The target is a DUF1653 domain-containing protein from Pseudomonadota, and the sequence here may represent one domain of it. The binding site combines β-strands, neighboring loops and a helical patch.

Target sequence: MVRYRHYKGGIYELVCEATLESDPTVTMIVYKAANGTIWTRPASVFFELVEVDGATVPRFAPINQALPATGI

Starting antibody Fv: VH: QVQLVQSGAEVKKPGASVKVSCKAFGYTFTSHRMHWVRQAPGQGLEWVGWILPARDYANYAQKFQGRVTMTRDTSISTAYMELSRLRSDDTAVYYCARQNNPFLALDIWGQGTMVTVSS VL: DIQMTQSPSSVSASVGDRVTIACRASESVFPLVNWYQQRPGKAPQLLIYATMLLQSGVPSRFSGSGSGTDFTLTINSLQPEDFATYYCQQRDDATWTFGGGTKLEIK

Computed backbone of the complex, before any changes:
């Protein structure tokens, strides 16, 4: 399971990547909030850097993972 | 069994064109992008581009723009790559590879097609 | 274009060793780097996707990590069948770039 921390503190699970039908060169990140709702953003927005209190940080930072999930 | 089977080796002269085929078995051809990747002898992997078979839409590496055309025939689950105005540094093994859907990576590869360009 | 530089270009190691292969991007990339294994005379095979996830059937001695510009593939307890060339790959915006490869030779 691949998880990210939003710069405002929320924890999200990466669900999958999808193709934007109107522009197939755009990859959409599909992710799930802790309350079970499912969201999507372009990869360029999901992985962008943002300014918080004068510091540049990832919008979504990867959380330290245990061993990668087995291909079940 | 999921597999990709490519056409046989080709020998071409400079200035000619080559068209390599890649037939898919064991999965829904139109549900996955198909990529083409080449490897010159003793060298690394080089991405050429992909085709989205459901829409006949392709995206090429900048290096190949204007010389490569990727097409498909969905009735026989076959992708094609045509490279024109061949030169000696196009000598390589050309692979087709399927893109998996949940996370974009090349999970199934064809056996490769050797294309030799020599005068 | 984003360039992926692998180091070392080749490495000799013994069965049982821990081997680390590095891949550096010319600019920050999405942490969605893939790794492929290519045995001599064979087509490449997917090893790791999304930087750290093992493809089905890949032994747990393989692991991946990284973010930004720096990515690594690690083989814990090297086995004879791991003799191969390894490629990293990035794909930020529909364009895909492979590293130059790292040849792993068994002493």
């Amino acid at each position: 399971m691949v998880r990210y921390r939003h710069y405002k503190g929320g924890i999200y699970e990466l669900v999958c990547e999808a193709t934007l039908e109107s522009d197939p060169t755009v990859t959409m990140i599909v992710y799930k909030a802790a309350n079970g709702t499912i969201w999507t953003r372009p990869a360029s927005v999901f992985f962008e850097l943002v300014e918080v209190d004068g510091a540049t940080v990832p919008r979504f930072a990867p959380i330290n993972q245990a061993l990668p999930a087995t291909g079940i | 069994q999921v597999q990709l089977v490519q056409s046989g080796a080709e020998v071409k002269k400079p200035g000619a064109s080559v068209k390599v085929s890649c037939k898919a078995f064991g999965y829904t051809f139109t549900s996955h992008r198909m990529h083409w990747v080449r490897q010159a002898p003793g060298q690394g992997l080089e991405w050429v581009g992909w085709i989205l078979p459901a829409r006949d839409y392709a995206n090429y590496a900048q290096k190949f723009q204007g010389r490569v055309t990727m097409t498909r025939d969905t009735s026989i689950s076959t992708a094609y790559m045509e490279l024109s105005r061949l030169r000696s540094d196009d000598t390589a093994v050309y692979y087709c590879a399927r893109q998996n859907n949940p996370f974009l990576a090349l999970d199934i590869w064809g056996q490769g097609t050797m294309v030799t360009v020599s005068s | 274009d984003i360039q992926m530089t692998q180091s070392p270009s080749s490495v000799s190691a013994s069965v049982g060793d821990r081997v680390t292969i590095a891949c550096r991007a010319s600019e920050s990339v999405f942490p969605l780097v893939n790794w492929y294994q290519q045995r001599p005379g064979k087509a490449p095979q997917l090893l790791i996707y999304a930087t750290m996830l093992l493809q089905s059937g890949v032994p747990s001695r393989f692991s991946g990590s990284g973010s930004g510009t720096d990515f690594t593939l690690t083989i814990n307890s090297l086995q004879p069948e791991d003799f191969a060339t390894y490629y990293c790959q990035q794909r930020d915006d529909a364009t895909w770039t492979f590293g130059g490869g790292t040849k792993l030779e068994i002493k």

Numbering is sequential along each chain. Antibody residues are marked VH or VL, and unmarked residues belong to the target. All structures, and all effects on binding, are computed rather than measured.

In the starting model, CDR-H3 lies against Leu14, Cys16 and Glu17, and VL Arg91 forms a salt bridge with Glu17. CDR-H1 and CDR-H2 meet the stretch from Thr19 to Pro24, while CDR-L1 covers the helical residues Ala43, Ser44 and Phe47. Each trial is made on, and compared with, the best design so far, called the baseline.

## Trial 1: VL position 30

VL Phe30→Trp is predicted to weaken binding. The original phenyl ring rests on Ala43, Ser44 and Phe47, whereas the tryptophan variant cannot be placed reliably on the target. The larger indole may fit this helical surface poorly, and phenylalanine stays.

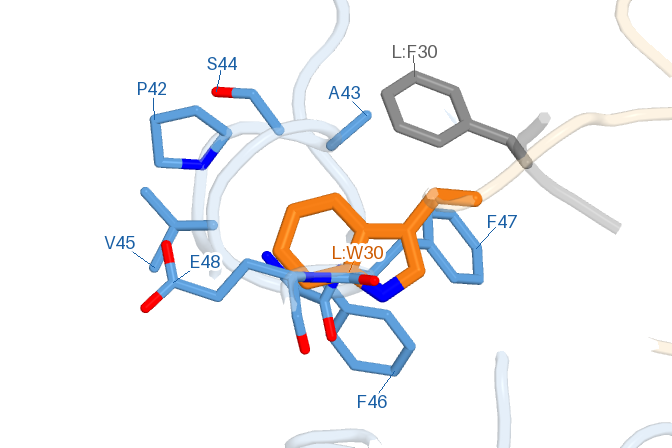
VL Phe30→Trp overlaid on the baseline pose, with the old side chain gray, the new one orange, and target residues including Ala43, Ser44 and Phe47 blue. In every panel, a dashed line is a polar contact in that particular model; the text goes by what most predictions agree on, which may be fewer bonds.

## Trial 2: VH position 55

VH Arg55→Lys leaves predicted binding about the same. The arginine donates a hydrogen bond to the backbone of Glu21. Lysine is also a long, positively charged donor and might do likewise, but the variant's pose is too uncertain to confirm this. The baseline keeps arginine.

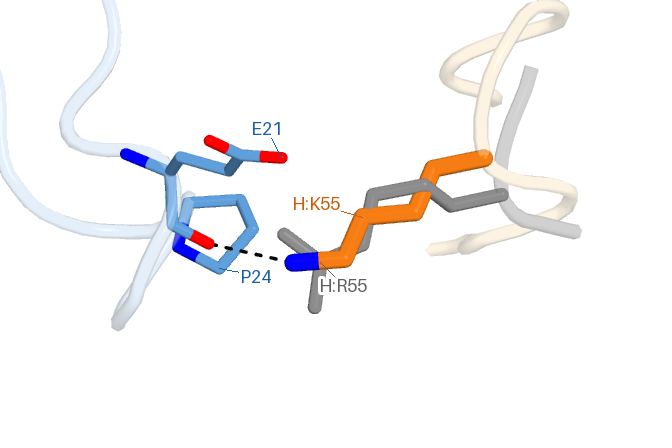
VH Arg55→Lys beside target Glu21 and Pro24.

## Trial 3: VL position 30

VL Phe30→Val gives a predicted loss and is set aside. No dependable model of the complex emerges. Valine is hydrophobic but short and branched, and probably cannot span Ala43, Ser44 and Phe47 as the ring does.

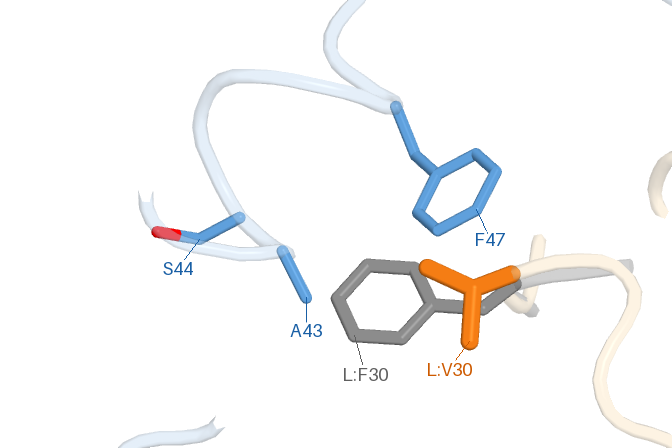
VL Phe30→Val overlaid on the baseline pose near target Ala43, Ser44 and Phe47.

## Trial 4: VL positions 30 and 54

VL Phe30→Ala/VL Leu54→Ile is computed to be unfavorable. Alanine removes the ring that covers the helix, while VL Leu54 only grazes Gly71 to begin with. The missing ring is the likelier cause, although the new contacts are uncertain and neither replacement is tested alone. Both are dropped.

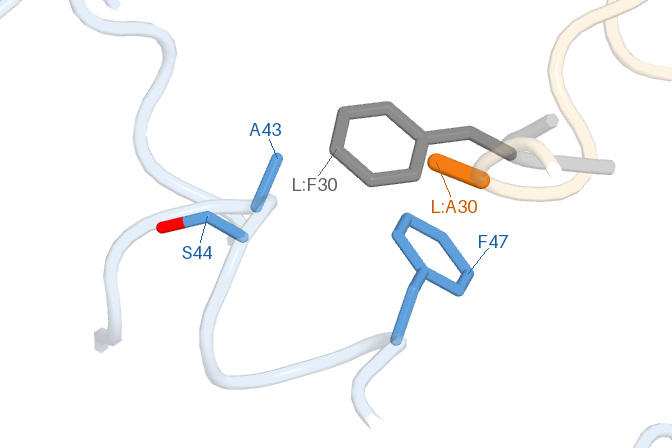
VL Phe30→Ala superimposed on the baseline pose with target Ala43, Ser44 and Phe47.

## Trial 5: VH position 104 and VL position 31

The variant VH Leu104→Ile/VL Pro31→Tyr is predicted to bind worse. In the baseline, VH Leu104 lies against Glu17 and hydrogen-bonds to it through its own backbone, and VL Pro31 touches Phe47. The variant has no well-defined placement. Branching near the CDR-H3 backbone or crowding by tyrosine could be responsible, and neither replacement is kept.

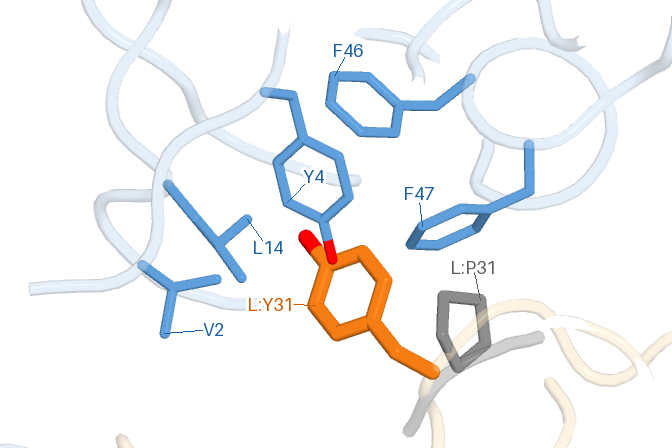
VL Pro31→Tyr overlaid on the baseline pose among target Val2, Tyr4, Leu14, Phe46 and Phe47.

## Trial 6: VL position 32

The predicted effect of VL Leu32→Ile is neutral. Isoleucine preserves the leucine's packing against Phe47 but not against Glu17. Elsewhere, VH Tyr57 gains contact with Thr25 and VL Phe30 loses contact with Ser44. These small exchanges appear to balance, and leucine remains.

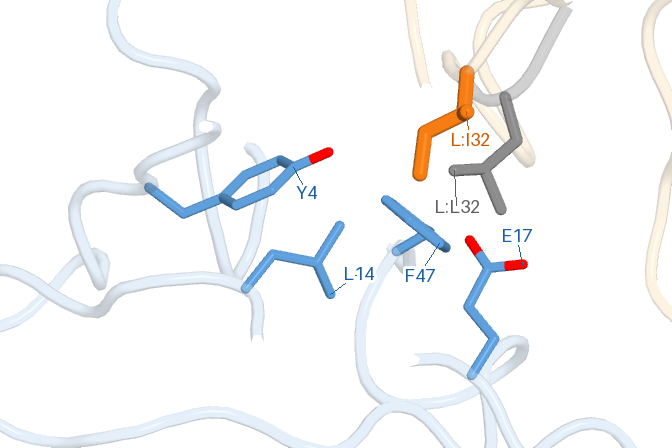
VL Leu32→Ile with target Tyr4, Leu14, Glu17 and Phe47.

## Trial 7: VH position 59

VH Asn59→His is predicted to bind about as well as the baseline, which stands. Asparagine scarcely reaches Thr25, whereas the histidine ring settles against it. Added contact need not improve binding, perhaps because partly burying a polar group costs as much as the packing returns.

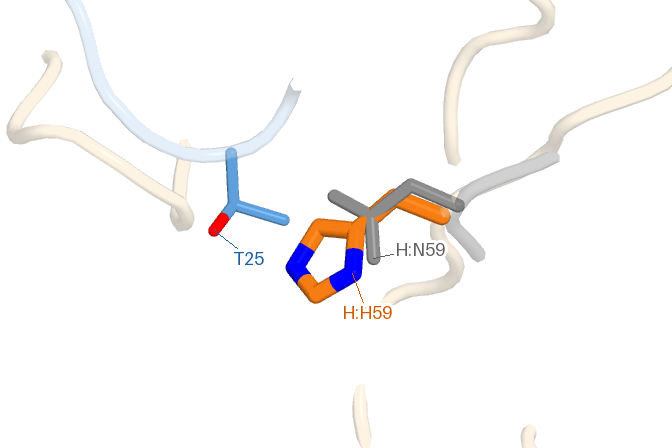
VH Asn59→His next to target Thr25.

## Trial 8: VL position 93

VL Asp93→Tyr makes no appreciable difference to computed binding. The aspartate only brushes Thr25, while tyrosine lies against Ser44. The antibody also shifts, bringing VH Phe103 onto Val2. This arrangement seems to offer no net advantage, and it is not carried forward.

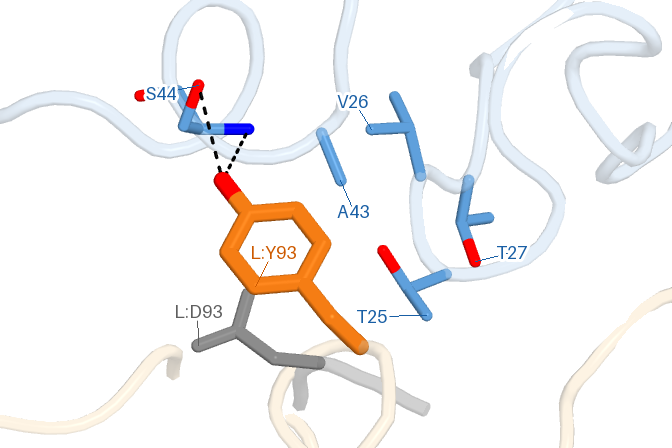
VL Asp93→Tyr with target Thr25, Val26, Thr27, Ala43 and Ser44.

## Trial 9: VL positions 30 and 32

For VL Phe30→Pro/VL Leu32→Tyr, the predicted effect is negative. Both original residues contact Phe47, and their replacement leaves the binding geometry unresolved. Proline removes an aromatic face and constrains the backbone, while tyrosine adds bulk near Glu17. Either could disturb CDR-L1, and the pair is discarded.

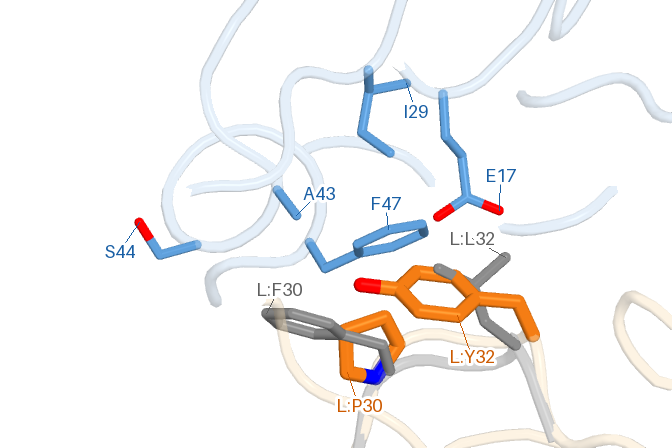
VL Phe30→Pro/VL Leu32→Tyr overlaid on the baseline pose near target Glu17, Ala43, Ser44 and Phe47.

## Trial 10: VH position 104 and VL position 32

VH Leu104→Arg/VL Leu32→Lys brings a predicted loss. Both leucines lie against Glu17, and VL Leu32 also meets Phe47. Positive charges might seem suited to a glutamate, but this one already pairs with VL Arg91. With no trustworthy pose to inspect, a plausible reading is that the replacements crowd like charges together and sacrifice nonpolar packing. The leucines stay.

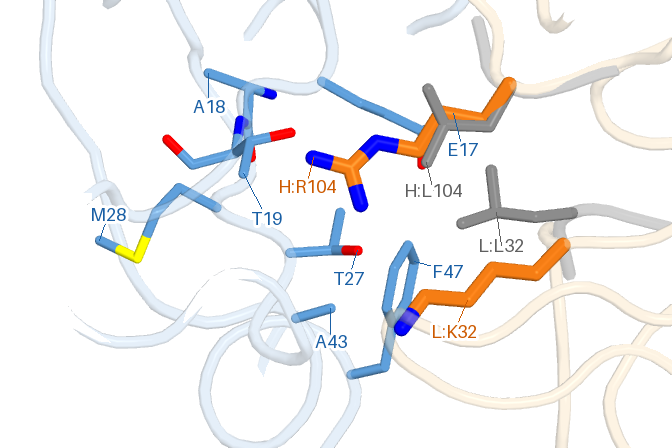
VH Leu104→Arg/VL Leu32→Lys superimposed on the baseline pose near target Glu17, Thr19, Thr27 and Phe47.

## Trial 11: VL position 52

VL Met52→Leu is computed to be roughly neutral and is not adopted. Methionine makes only glancing contact with Pro68, so another nonpolar residue may have little to disturb. The variant's own contacts cannot be assigned with confidence.

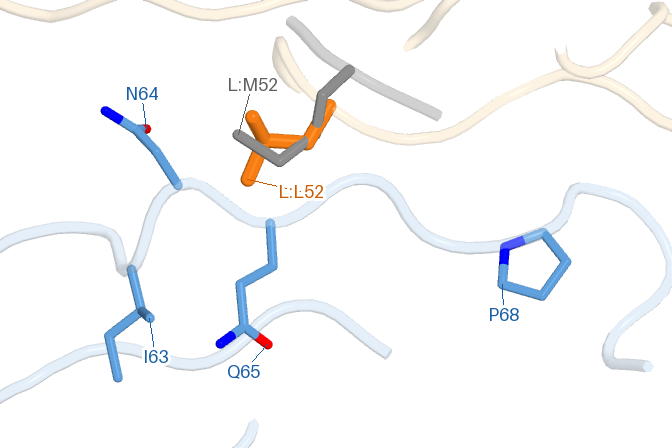
VL Met52→Leu with target Ile63, Asn64, Gln65 and Pro68.

## Trial 12: VH position 102

VH Pro102→Val gives a large predicted gain and becomes the baseline. The proline forms a backbone-to-backbone hydrogen bond with Glu17. Valine instead packs against Val2 and Leu14, and the pose shifts. VH Asn101 takes over the backbone pairing and rests against Glu17, which also gains a hydrogen bond from VH Gln99. In exchange, VH Leu104 loses its backbone bond to Glu17, VH Phe103 leaves Leu14, and VH Leu52 leaves Pro24.

Valine favors an extended backbone and lacks proline's ring constraint. It probably lets CDR-H3 align better with the target strand while covering nonpolar surface.

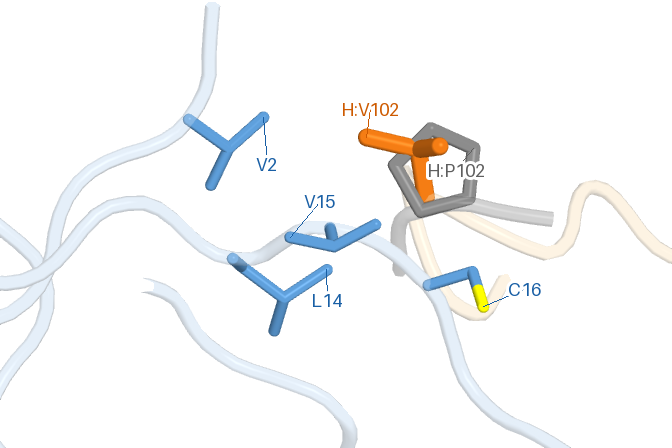
VH Pro102→Val, with the earlier binder overlaid on the new pose, beside target Val2, Leu14, Val15 and Cys16.

## Trial 13: VH position 55

VH Arg55→Val is predicted to weaken binding. Valine cannot replace the side-chain hydrogen bond to the Glu21 backbone and finds no persistent contact of its own. VL Met52 also loses the packing against Asn64 that it has in the current baseline. Given the earlier tolerance of lysine, a long hydrogen-bond donor seems useful here, and arginine is retained.

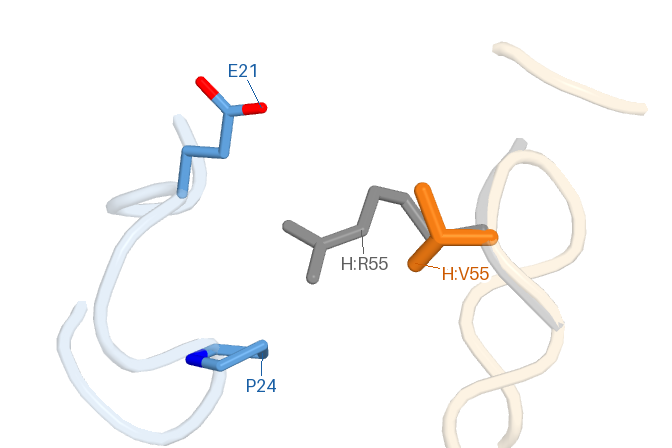
VH Arg55→Val beside target Glu21 and Pro24.

## Trial 14: VH positions 33 and 59

VH Arg33→Gln/VH Asn59→Asp is computed to be strongly unfavorable. VH Arg33 hydrogen-bonds to Thr19 and the backbone of Pro24, while VH Asn59 merely skims Thr25. The variant yields no reliable complex. The shorter glutamine may fail to bridge the arginine's partners, but the aspartate's new negative charge could also contribute. The baseline is unchanged.

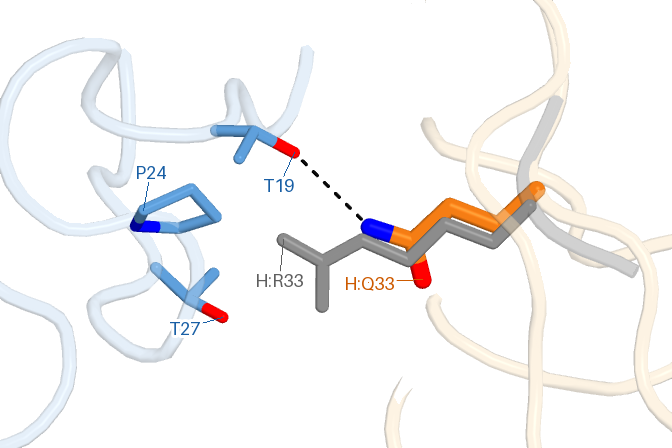
VH Arg33→Gln with target Thr19, Pro24 and Thr27.

## Trial 15: VH positions 101 and 103

VH Asn101→Arg/VH Phe103→Leu is predicted to strengthen binding, and both replacements enter the baseline. Arginine keeps the backbone pairing with Glu17 but loses the asparagine's packing there. Leucine only grazes Val2, on which the phenylalanine rests. These diminished contacts do not explain the gain. Attraction to the acidic Glu17 or an easier loop fit is possible, but neither replacement can be credited alone.

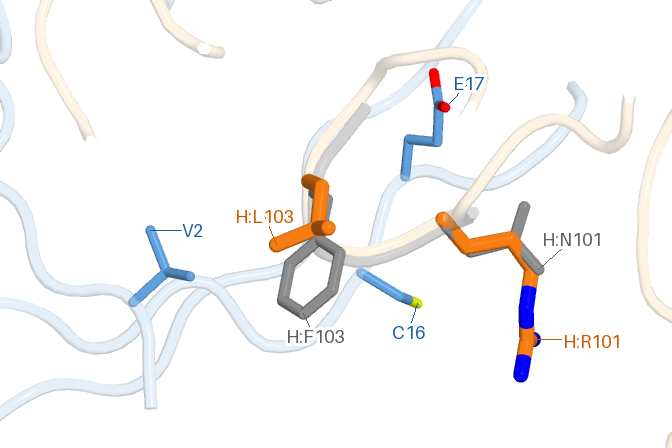
VH Asn101→Arg/VH Phe103→Leu with target Val2, Cys16 and Glu17.

## Trial 16: VL position 53

With VL Leu53→Val, the antibody is predicted to bind worse. Leucine sits against Pro62 and Asn64 in this baseline, whereas valine makes only marginal contact with Val2, Pro62 and Ile63. Packing is also lost between VH Leu52 and Thr19 and between VH Val102 and Val2. Leucine's extra reach may help seat the whole Fv, and it is kept.

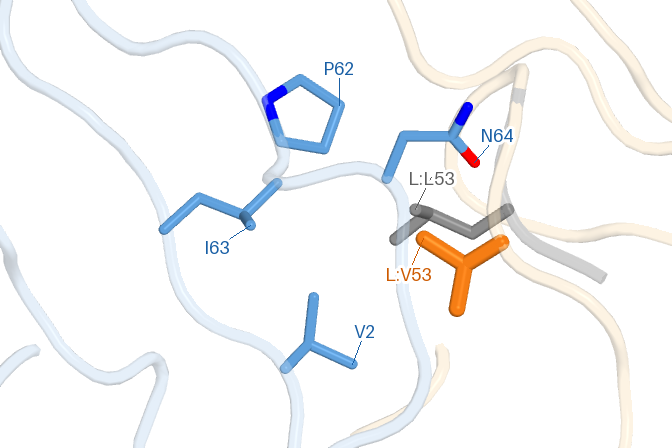
VL Leu53→Val among target Val2, Pro62, Ile63 and Asn64.

## Trial 17: VH position 59 and VL position 49

VH Asn59→Arg/VL Tyr49→Leu produces a large predicted loss and is rejected. VL Tyr49, a framework residue, lies against Val2, while VH Asn59 hardly engages Thr25. The variant's placement is uncertain. Losing the aromatic ring may uncover Val2, or arginine may fit poorly near the target loop, and the trial cannot separate the two.

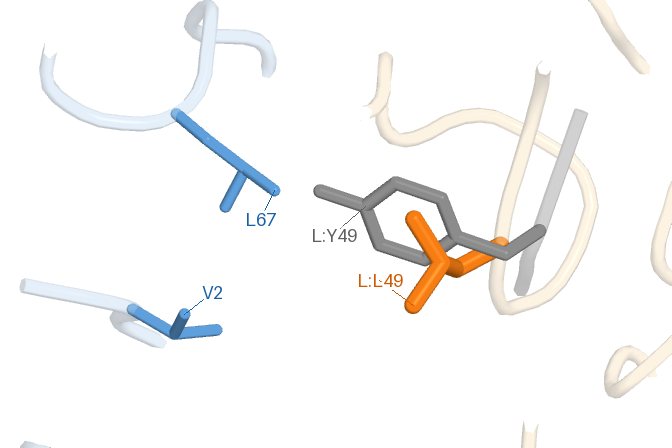
VL Tyr49→Leu beside target Val2 and Leu67.

## What the target favors

The best design is that of trial 15, carrying VH Asn101→Arg/VH Pro102→Val/VH Phe103→Leu. It is predicted to bind far better than the starting Fv, and its interface is modelled with confidence.

Final sequence: VH: QVQLVQSGAEVKKPGASVKVSCKAFGYTFTSHRMHWVRQAPGQGLEWVGWILPARDYANYAQKFQGRVTMTRDTSISTAYMELSRLRSDDTAVYYCARQNRVLLALDIWGQGTMVTVSS VL: DIQMTQSPSSVSASVGDRVTIACRASESVFPLVNWYQQRPGKAPQLLIYATMLLQSGVPSRFSGSGSGTDFTLTINSLQPEDFATYYCQQRDDATWTFGGGTKLEIK

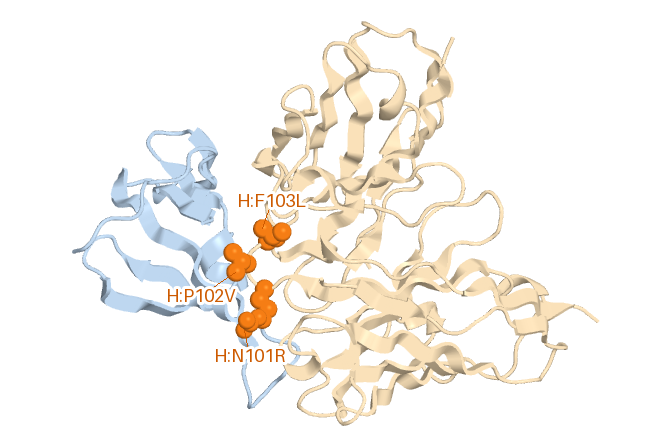
The whole final complex, with the target pale blue, the binder pale orange, and side chains that differ from the start shown as orange spheres.

The predictions favor a binder that surrounds Glu17 with complementary partners: a salt bridge from VL Arg91, a hydrogen bond from VH Gln99, backbone pairing from VH Arg101 and packing from VH Leu104. Beside them, a compact nonpolar valine at VH 102 covers Val2 and Leu14 and is much preferred to proline. VH Arg101 and VH Leu103 are supported only as a pair.

On the helix, the models favor nonpolar cover for Phe47 from VL Phe30, VL Pro31, VH Leu104, and leucine or isoleucine at VL 32. From Thr19 to Pro24, they favor long hydrogen-bond donors, with arginine at VH 33 and arginine or lysine at VH 55, supported by packing from VH Leu52 and VH Tyr57. VL Asp93 and VL Ala94 meet the adjoining stretch from Thr25 to Thr27. Elsewhere, VL Leu53 supplies the reach to Pro62 and Asn64, and the aromatic VL Tyr49 covers Val2.

The predictions argue against enlarging or shrinking VL Phe30 and against shortening VH Arg55 or VL Leu53 to valine. Less directly, paired replacements caution against giving up VH Arg33 or VL Tyr49, placing charges at VH 59, putting tyrosine at VL 31 or VL 32, or exchanging the leucines near Glu17 and Phe47 for positively charged residues.